# Designing a nanobody against a bacterial bAvd-like domain-containing protein

Target, a bAvd-like domain-containing protein: MNNDFTQNLPIVQRIYGFYKTFHSYLGKFPKSEKYTLGQTIESNTLKMLEEILLVGNSSIDPSLKKDKLILASSKLDLIKLLIRLSYDIKAIDQKGYIALEEMLQEIGKMLGGWIRSIKV

Starting nanobody, numbered sequentially along the chain: QVQLVESGGGLVQAGGSLRLSCAASGYDLGKDMVGWFRQAPGKEREGVAAMFPFIGLTLYADSVKGRFTISRDKGKNTVYLQMDSLKPEDTATYYCAADIDGRGLIESLQWGQGTQVTVSS

Backbone model:
Amino acid sequence: MNNDFTQNLPIVQRIYGFYKTFHSYLGKFPKSEKYTLGQTIESNTLKMLEEILLVGNSSIDPSLKKDKLILASSKLDLIKLLIRLSYDIKAIDQKGYIALEEMLQEIGKMLGGWIRSIKV
Amino acid sequence: QVQLVESGGGLVQAGGSLRLSCAASGYDLGKDMVGWFRQAPGKEREGVAAMFPFIGLTLYADSVKGRFTISRDKGKNTVYLQMDSLKPEDTATYYCAADIDGRGLIESLQWGQGTQVTVSS
């Protein structure tokens, strides 16, 4: 009997990796944006991670599981927008933007596939 | 050169305890995800516990929650798995694994060679 922990570990690692990578760029944010835009990105990343962990570590109804994953997907969409904004206002450089965007696209593929796999 | 070396496995009676150690050389285990996996004969490798040091998060498989504890000793660059109330179904080879590249891919983790845990009934 395999557990949900093993199945969900890859997406958790990807979200954690995104958070760490973004945090390294946060040190270069202008002060005016670090405690607003930067904190909002970090906060929503951690909230998305929490939603993923709740789904992966509990025997919850498939309908509720799907709802939680859709909430996580909404936070991912917001994070993508805020990363683009960070690049537009030059809080991160092009190299940082490309690296972060690749990570977010990979998370999106995993999350989308997971949502589609849930039968309700 | 990164190396992970597990130790502390052995034979123990059901209800007993063991403490596994994973010592790292060439890499700081506090840097990224590190965890314990196990594989019983004829089964796929499964996750047991993981630590995400940057945000202080620990995770456990439901089958071991409340019985196993992952911890880290910064001074010794070592991660532990305290296994209490052991059951015959915990019998497996236990592996330490770390995300040394920071890529978040299970297939690209750095793995130790494993240590055998056998729980007799």

All structures and outcomes here are computed predictions, not measurements.

## 1. K31E+D32T+I55M

In the binder's CDR1, K31 makes a backbone hydrogen bond with target K20, and D32 forms a salt bridge with it. In CDR2, I55 rests against target Y16 and Y19. What happens when all three change?

Prediction: The calculation strongly disfavors this mutant relative to the start, which remains the working design. No reliable binding arrangement emerges. Losing the charge pair with target K20 is one plausible cause.

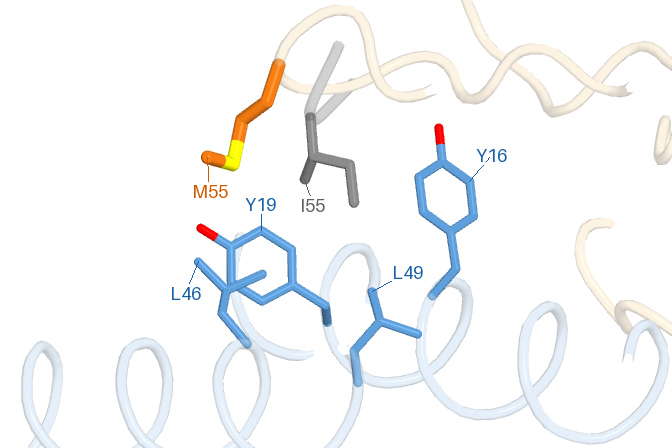
I55M overlaid on the earlier pose, with the old side chain gray, the new one orange, and target Y16, Y19, L46 and L49 blue. In every panel, a dashed line is a polar contact in that particular model; the text goes by what most predictions agree on, which may be fewer bonds.

## 2. A50I+F54L+I106E

In CDR2, binder A50 touches target F5, while binder F54 lies against target Y16, Y19, K20 and H23. In CDR3, I106 grazes target L9. How do a larger residue, a smaller one and an acid fare in their respective places?

Prediction: The mutant is far inferior by the score and cannot be placed with confidence. Crowding near target F5 or a charge beside nonpolar L9 could be responsible, but no substitution is isolated.

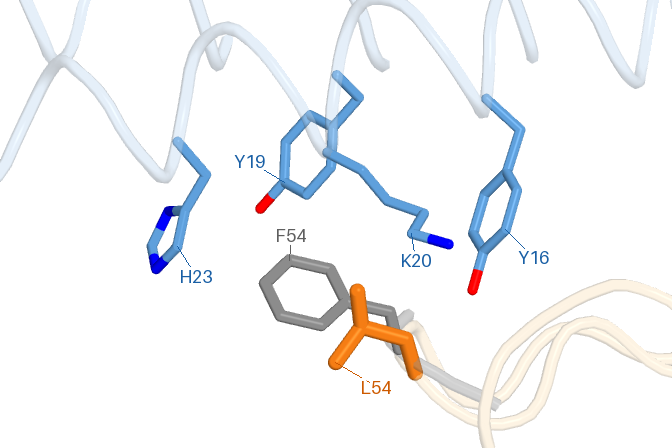
F54L with target Y16, Y19, K20 and H23.

## 3. L105Q+I106Y

The binder's CDR3 residues L105 and I106 lightly touch target R14 and L9, respectively. What do an amide and an aromatic ring do here?

Prediction: Predicted binding is weaker. Binder Q105 only brushes target Q13 and R14, and Y106 holds no consistent contact. The new polar groups apparently find no useful partners.

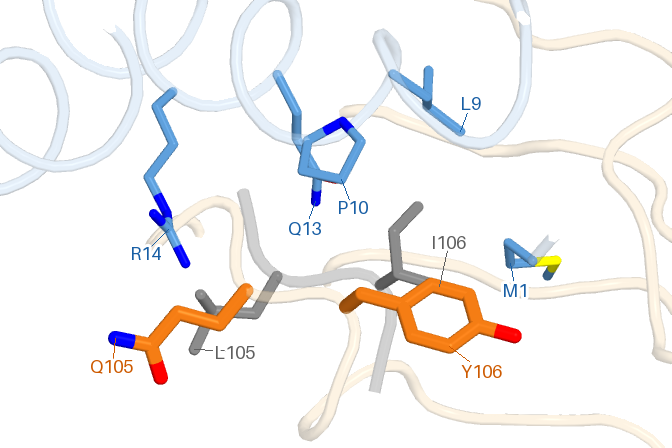
L105Q+I106Y with target L9, P10, Q13 and R14.

## 4. F52I+L57A

In CDR2, F52 nestles among target L9, V12, Q13 and Y16, and binder L57 meets target L53. How does the design respond when both shrink but stay nonpolar?

Prediction: The calculation heavily disfavors the pair and yields no dependable complex. Smaller side chains probably leave this largely hydrophobic surface poorly covered, although either substitution could dominate.

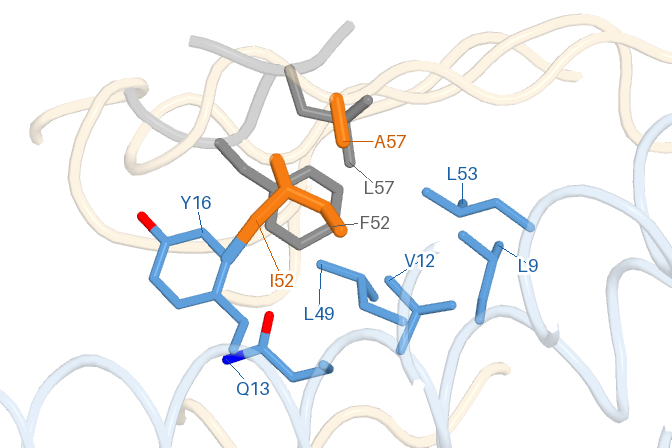
F52I+L57A with target L9, V12, Q13, Y16, L49 and L53.

## 5. M33R+F54L

Binder M33, in CDR1, leans on target L9, and binder F54 covers the patch from target Y16 to H23. What follows from arginine at the first position and leucine at the second?

Prediction: Modelled binding is much weaker, and the binder's placement is uncertain. A charged arginine may be a poor neighbor for target L9, though its effect cannot be separated here from that of F54L.

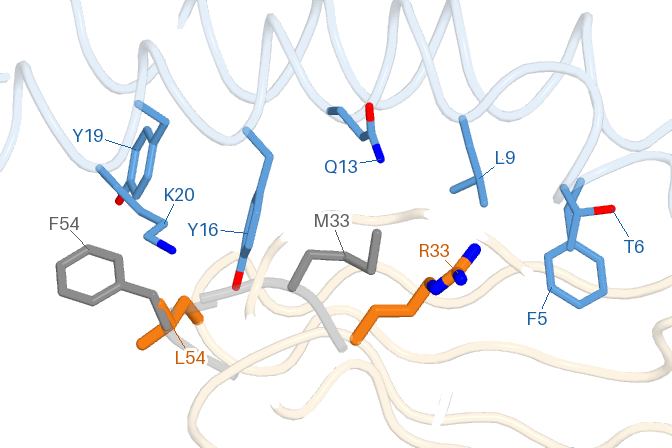
M33R+F54L with target F5, T6, L9, Q13, Y16, Y19 and K20.

## 6. K31D+F54L+R103S

Binder K31, F54 and the CDR3 residue R103 make backbone hydrogen bonds with target K20, Y16 and R14, respectively. What if one positive charge is reversed, the other is removed, and the ring becomes leucine?

Prediction: This mutant is far superior by the score and becomes the working design. D31 now makes its backbone hydrogen bond with target Y16, and binder M33 also gains contact with that ring. L54 and S103 preserve their predecessors' contacts.

A reasonable inference is that less positive charge suits a surface bearing target K20 and R14. Leucine evidently can serve at position 54, which points suspicion at its companion substitutions in mutants 2 and 5.

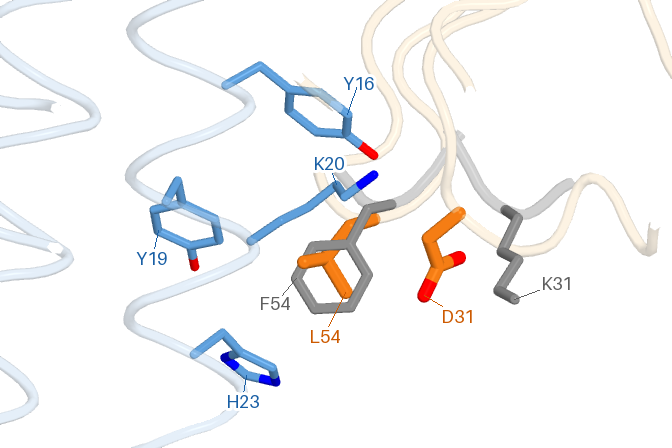
K31D+F54L with target Y16, Y19, K20 and H23.

## 7. I100V+L105R

In the working design's CDR3, I100 has no persistent target contact, and L105 lies against target R14. What comes of trimming the first and making the second an arginine?

Prediction: The calculation favors the mutant, and both substitutions join the working design. R105 rests against target R14 despite their like charges. Binder G104 gains a backbone-to-backbone hydrogen bond with R14 as S103 loses its own bond, binder E107 forms a salt bridge with R14, and binder I106 reaches target Q13.

The loop seems to settle differently, gaining enough to outweigh the repulsion. V100 may contribute indirectly.

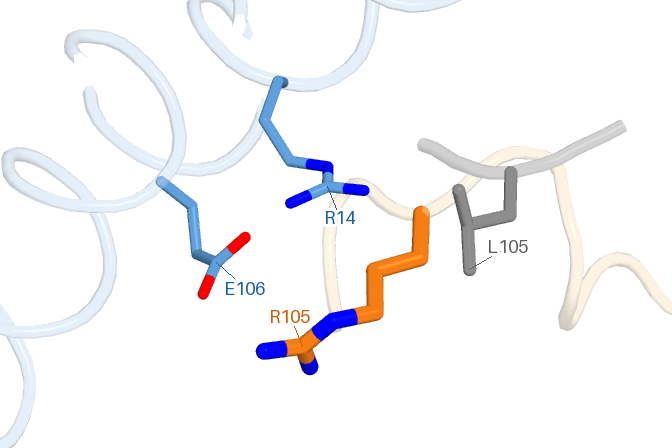
L105R with target R14 and E106.

## 8. P53Y+D99F+G102R

Binder P53, in CDR2, skims target Y16. In CDR3, D99 hydrogen-bonds to target Q13, and G102 just reaches target M103. How do three larger side chains fare?

Prediction: Predicted binding is much weaker. Y53 makes a backbone hydrogen bond with target Y16, and F99 touches target L9 and Q13, but R102 finds no lasting partner. The hydrogen bond to Q13 disappears, and binder G104 and R105 lose contacts with target R14, although I106 gains one. The added bulk probably disturbs the fit of CDR3.

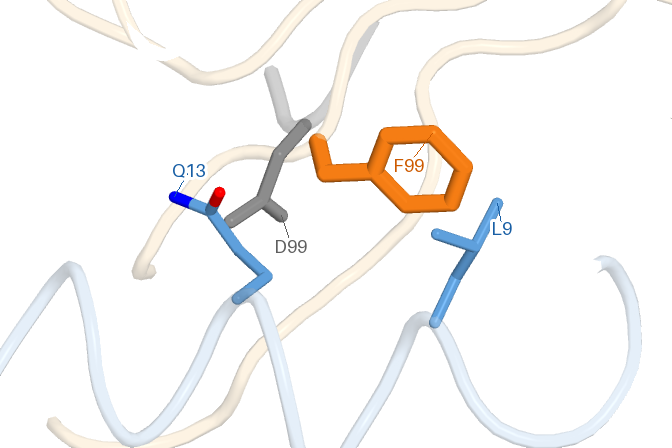
D99F with target L9 and Q13, the earlier binder overlaid on the new pose.

## 9. D31T+R105I

Binder D31 has a backbone hydrogen bond with target Y16, and R105 lies alongside target R14. What happens when both become uncharged, branched residues?

Prediction: The mutant is strongly disfavored, with no trustworthy pose to inspect. The charges may matter, or branching next to the backbone may alter the loops.

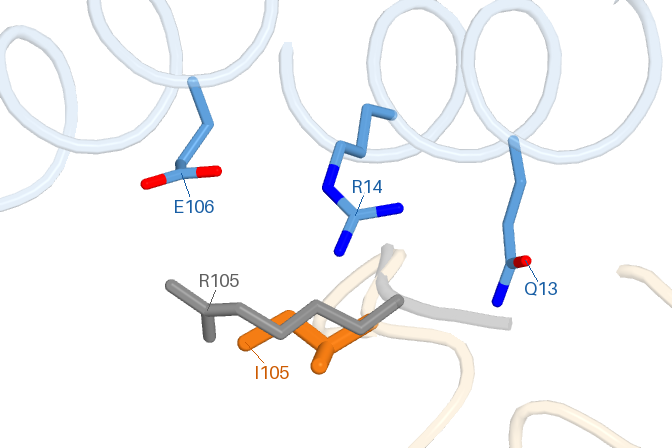
R105I with target Q13, R14 and E106.

## 10. L54V+D99Q

Binder L54 spans target Y16, Y19, K20 and H23, while D99 both touches and hydrogen-bonds to target Q13. What is the effect of a shorter hydrophobe and a neutral amide?

Prediction: By the score, the result is far inferior. V54 keeps the two target tyrosines but no longer reaches K20 or H23. Q99 retains a hydrogen bond to target Q13 but loses the close fit. Although binder F52 gains contact with target L9, shorter reach at 54, altered fit at 99, or both seem to cost more.

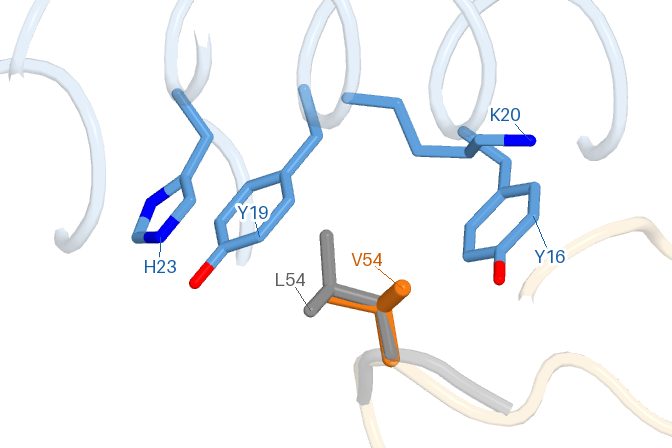
L54V with target Y16, Y19, K20 and H23.

## 11. D32Y+G104R

Binder D32 pairs with the charge of target K20, and G104 bonds through its backbone to target R14. What do large side chains do at these sites?

Prediction: Computed binding is far weaker, and no convincing complex forms. Tyrosine cannot make the salt bridge, and arginine may prevent a backbone shape that glycine allows. Either could account for the result.

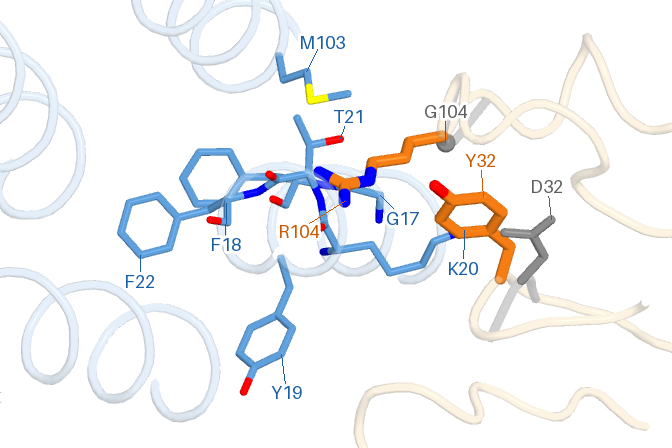
D32Y+G104R overlaid on the earlier pose, with target G17 through F22 and M103.

## 12. D31Y+L59M+R105Q

Binder D31 bonds with target Y16, L59 in CDR2 sits against target F5 and L53, and R105 flanks target R14. How do tyrosine, methionine and glutamine compare?

Prediction: The mutant is inferior by the score. Y31 keeps the backbone hydrogen bond, M59 adds target V12 to its neighbors, and Q105 still lies against target R14. These contacts do not explain the decline.

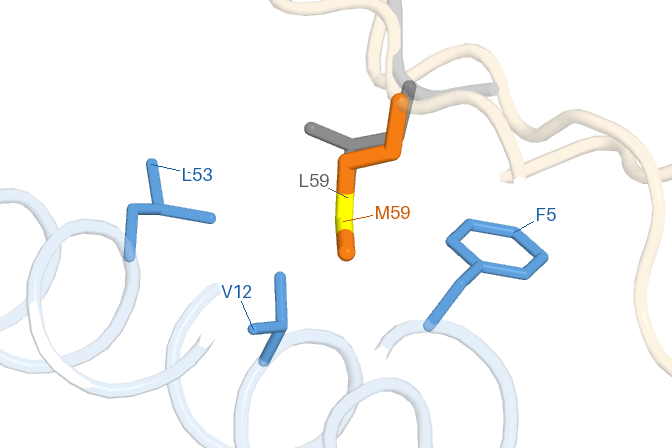
L59M with target F5, V12 and L53.

## 13. D31K+S103R

Binder D31 has its backbone bond with target Y16, while S103 now only grazes target M103. What if both return to their starting identities?

Prediction: The calculation strongly disfavors the reversal. K31 makes only glancing contact with target Y16 and K20, and R103 has no stable partner. Binder M33 loses target L9 and Y16, and L54 loses target Y19, though binder E46 and F52 pick up target N3 and L9, respectively.

Because L54 is retained, this suggests that K31D, R103S or both contributed to the gain in mutant 6, perhaps by easing charge repulsion.

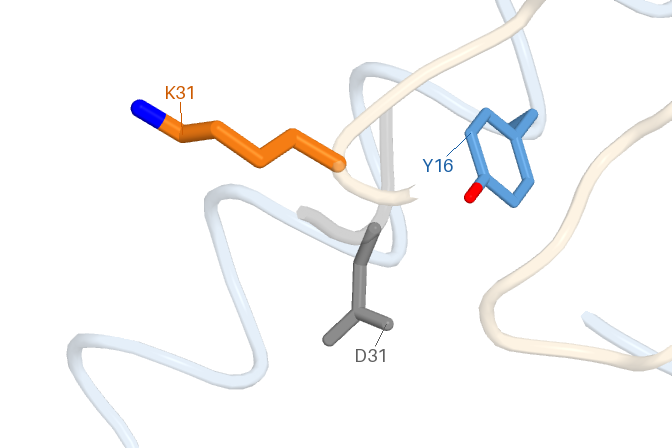
D31K with target Y16.

## 14. D32W+L54T

Binder D32 and L54 both meet target K20, one through a salt bridge and the other as part of the patch around target Y16. How do a bulky tryptophan and a small, polar threonine fare?

Prediction: Expected binding is much weaker, with no well-defined placement. As in mutants 1 and 11, losing D32 accompanies a large decline, but reduced hydrophobic coverage at 54 could also be responsible.

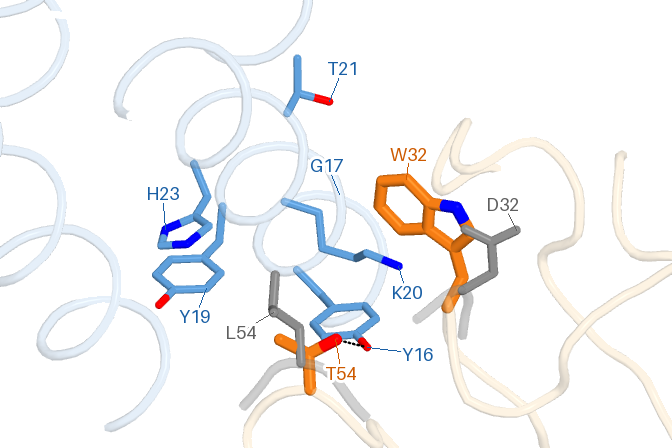
D32W+L54T with target Y16, G17, Y19, K20, T21 and H23.

## 15. L54Q+G104I+R105Y

Binder L54 covers the patch containing target Y16 and Y19, while G104 and R105 engage target R14. What happens when both regions change together?

Prediction: This mutant is far inferior by the score, and its contacts cannot be assigned reliably. Glutamine may be too polar for the patch, and isoleucine may restrict the CDR3 backbone. The role of Y105 is unresolved.

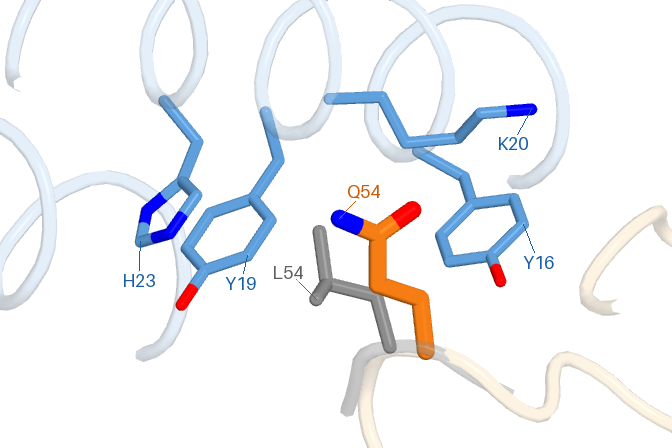
L54Q with target Y16, Y19, K20 and H23.

## 16. V34T+R105G

Binder V34, in CDR1, makes no regular target contact, whereas R105 presses against target R14. What follows from making the first polar and removing the second's side chain?

Prediction: The calculation disfavors the pair. G105 only skims target Q13 and R14, and binder I106 loses its contact with Q13. A long side chain at 105 may help seat the loop, though V34T could have its own effect on the fold.

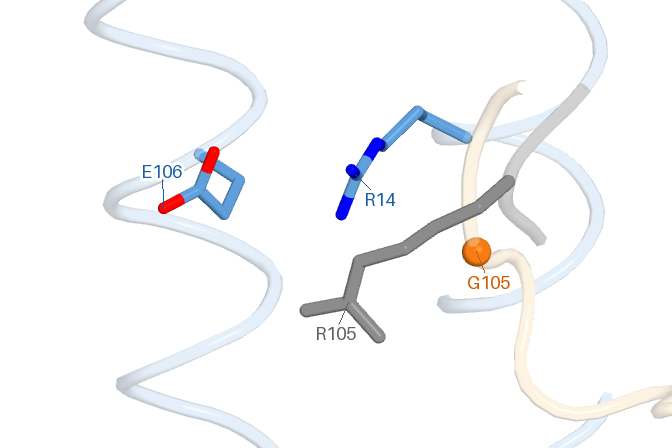
R105G with target R14 and E106.

## 17. D101T+S108D

Neither D101 nor S108 in the binder's CDR3 touches the target consistently. What does moving a negative charge from one to the other do?

Prediction: Predicted binding is about the same, and the working design is kept. Neither new residue engages the target. Binder S103 regains a backbone hydrogen bond with target R14 while binder E107 loses its salt bridge, changes that may offset each other.

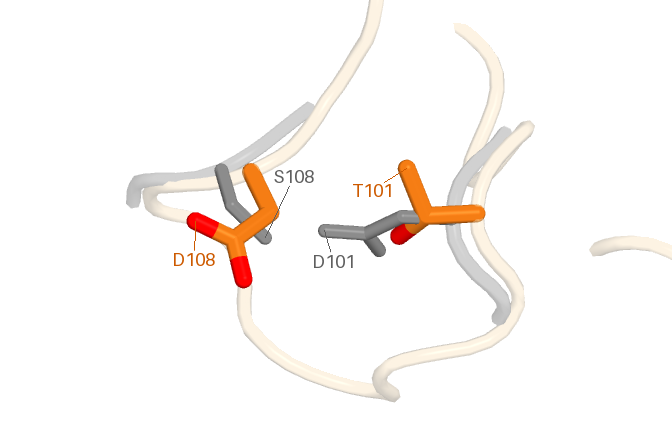
D101T+S108D, with no target residue near enough to be drawn.

## What the predictions favor

The best design is mutant 7, which carries K31D+F54L+I100V+R103S+L105R relative to the start. It is far superior to the start by the score, and its interface is modelled with confidence.

Final sequence: QVQLVESGGGLVQAGGSLRLSCAASGYDLGDDMVGWFRQAPGKEREGVAAMFPLIGLTLYADSVKGRFTISRDKGKNTVYLQMDSLKPEDTATYYCAADVDGSGRIESLQWGQGTQVTVSS

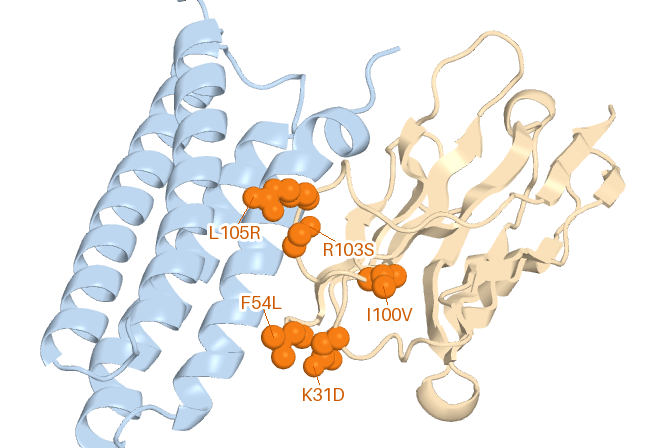
The final complex, with the target pale blue, the binder pale orange, and side chains that differ from the start as orange spheres.

Every mutant combines substitutions, so preferences at single positions are inferences. The predictions favor broad hydrophobic coverage of the target's helices. Binder M33, framework F37 and I106 gather around target L9. Binder A50, L57 and L59 cover target F5 and L53, and binder F52, L54 and I55 surround target Y16. Position 54 appears to need a nonpolar side chain long enough to reach target K20 and H23, as leucine and phenylalanine do.

Around this core, the favored binder has acids at 32 and 107 to pair with target K20 and R14, although the latter pairing seems exchangeable. It also has aspartate at 99 for target Q13, glycine at 104 for backbone bonding to R14, and arginine at 105 lying against that same residue. Aspartate at 31 with serine at 103 is preferred over the original basic pair.

The predictions argue against restoring that pair, shrinking the CDR2 hydrophobes, placing charges against target L9, or putting bulky residues at binder positions 32, 99 and 104. Charge is best judged locally: a positive side chain can suit this basic site when the surrounding loop supplies hydrogen bonds and a nearby acid.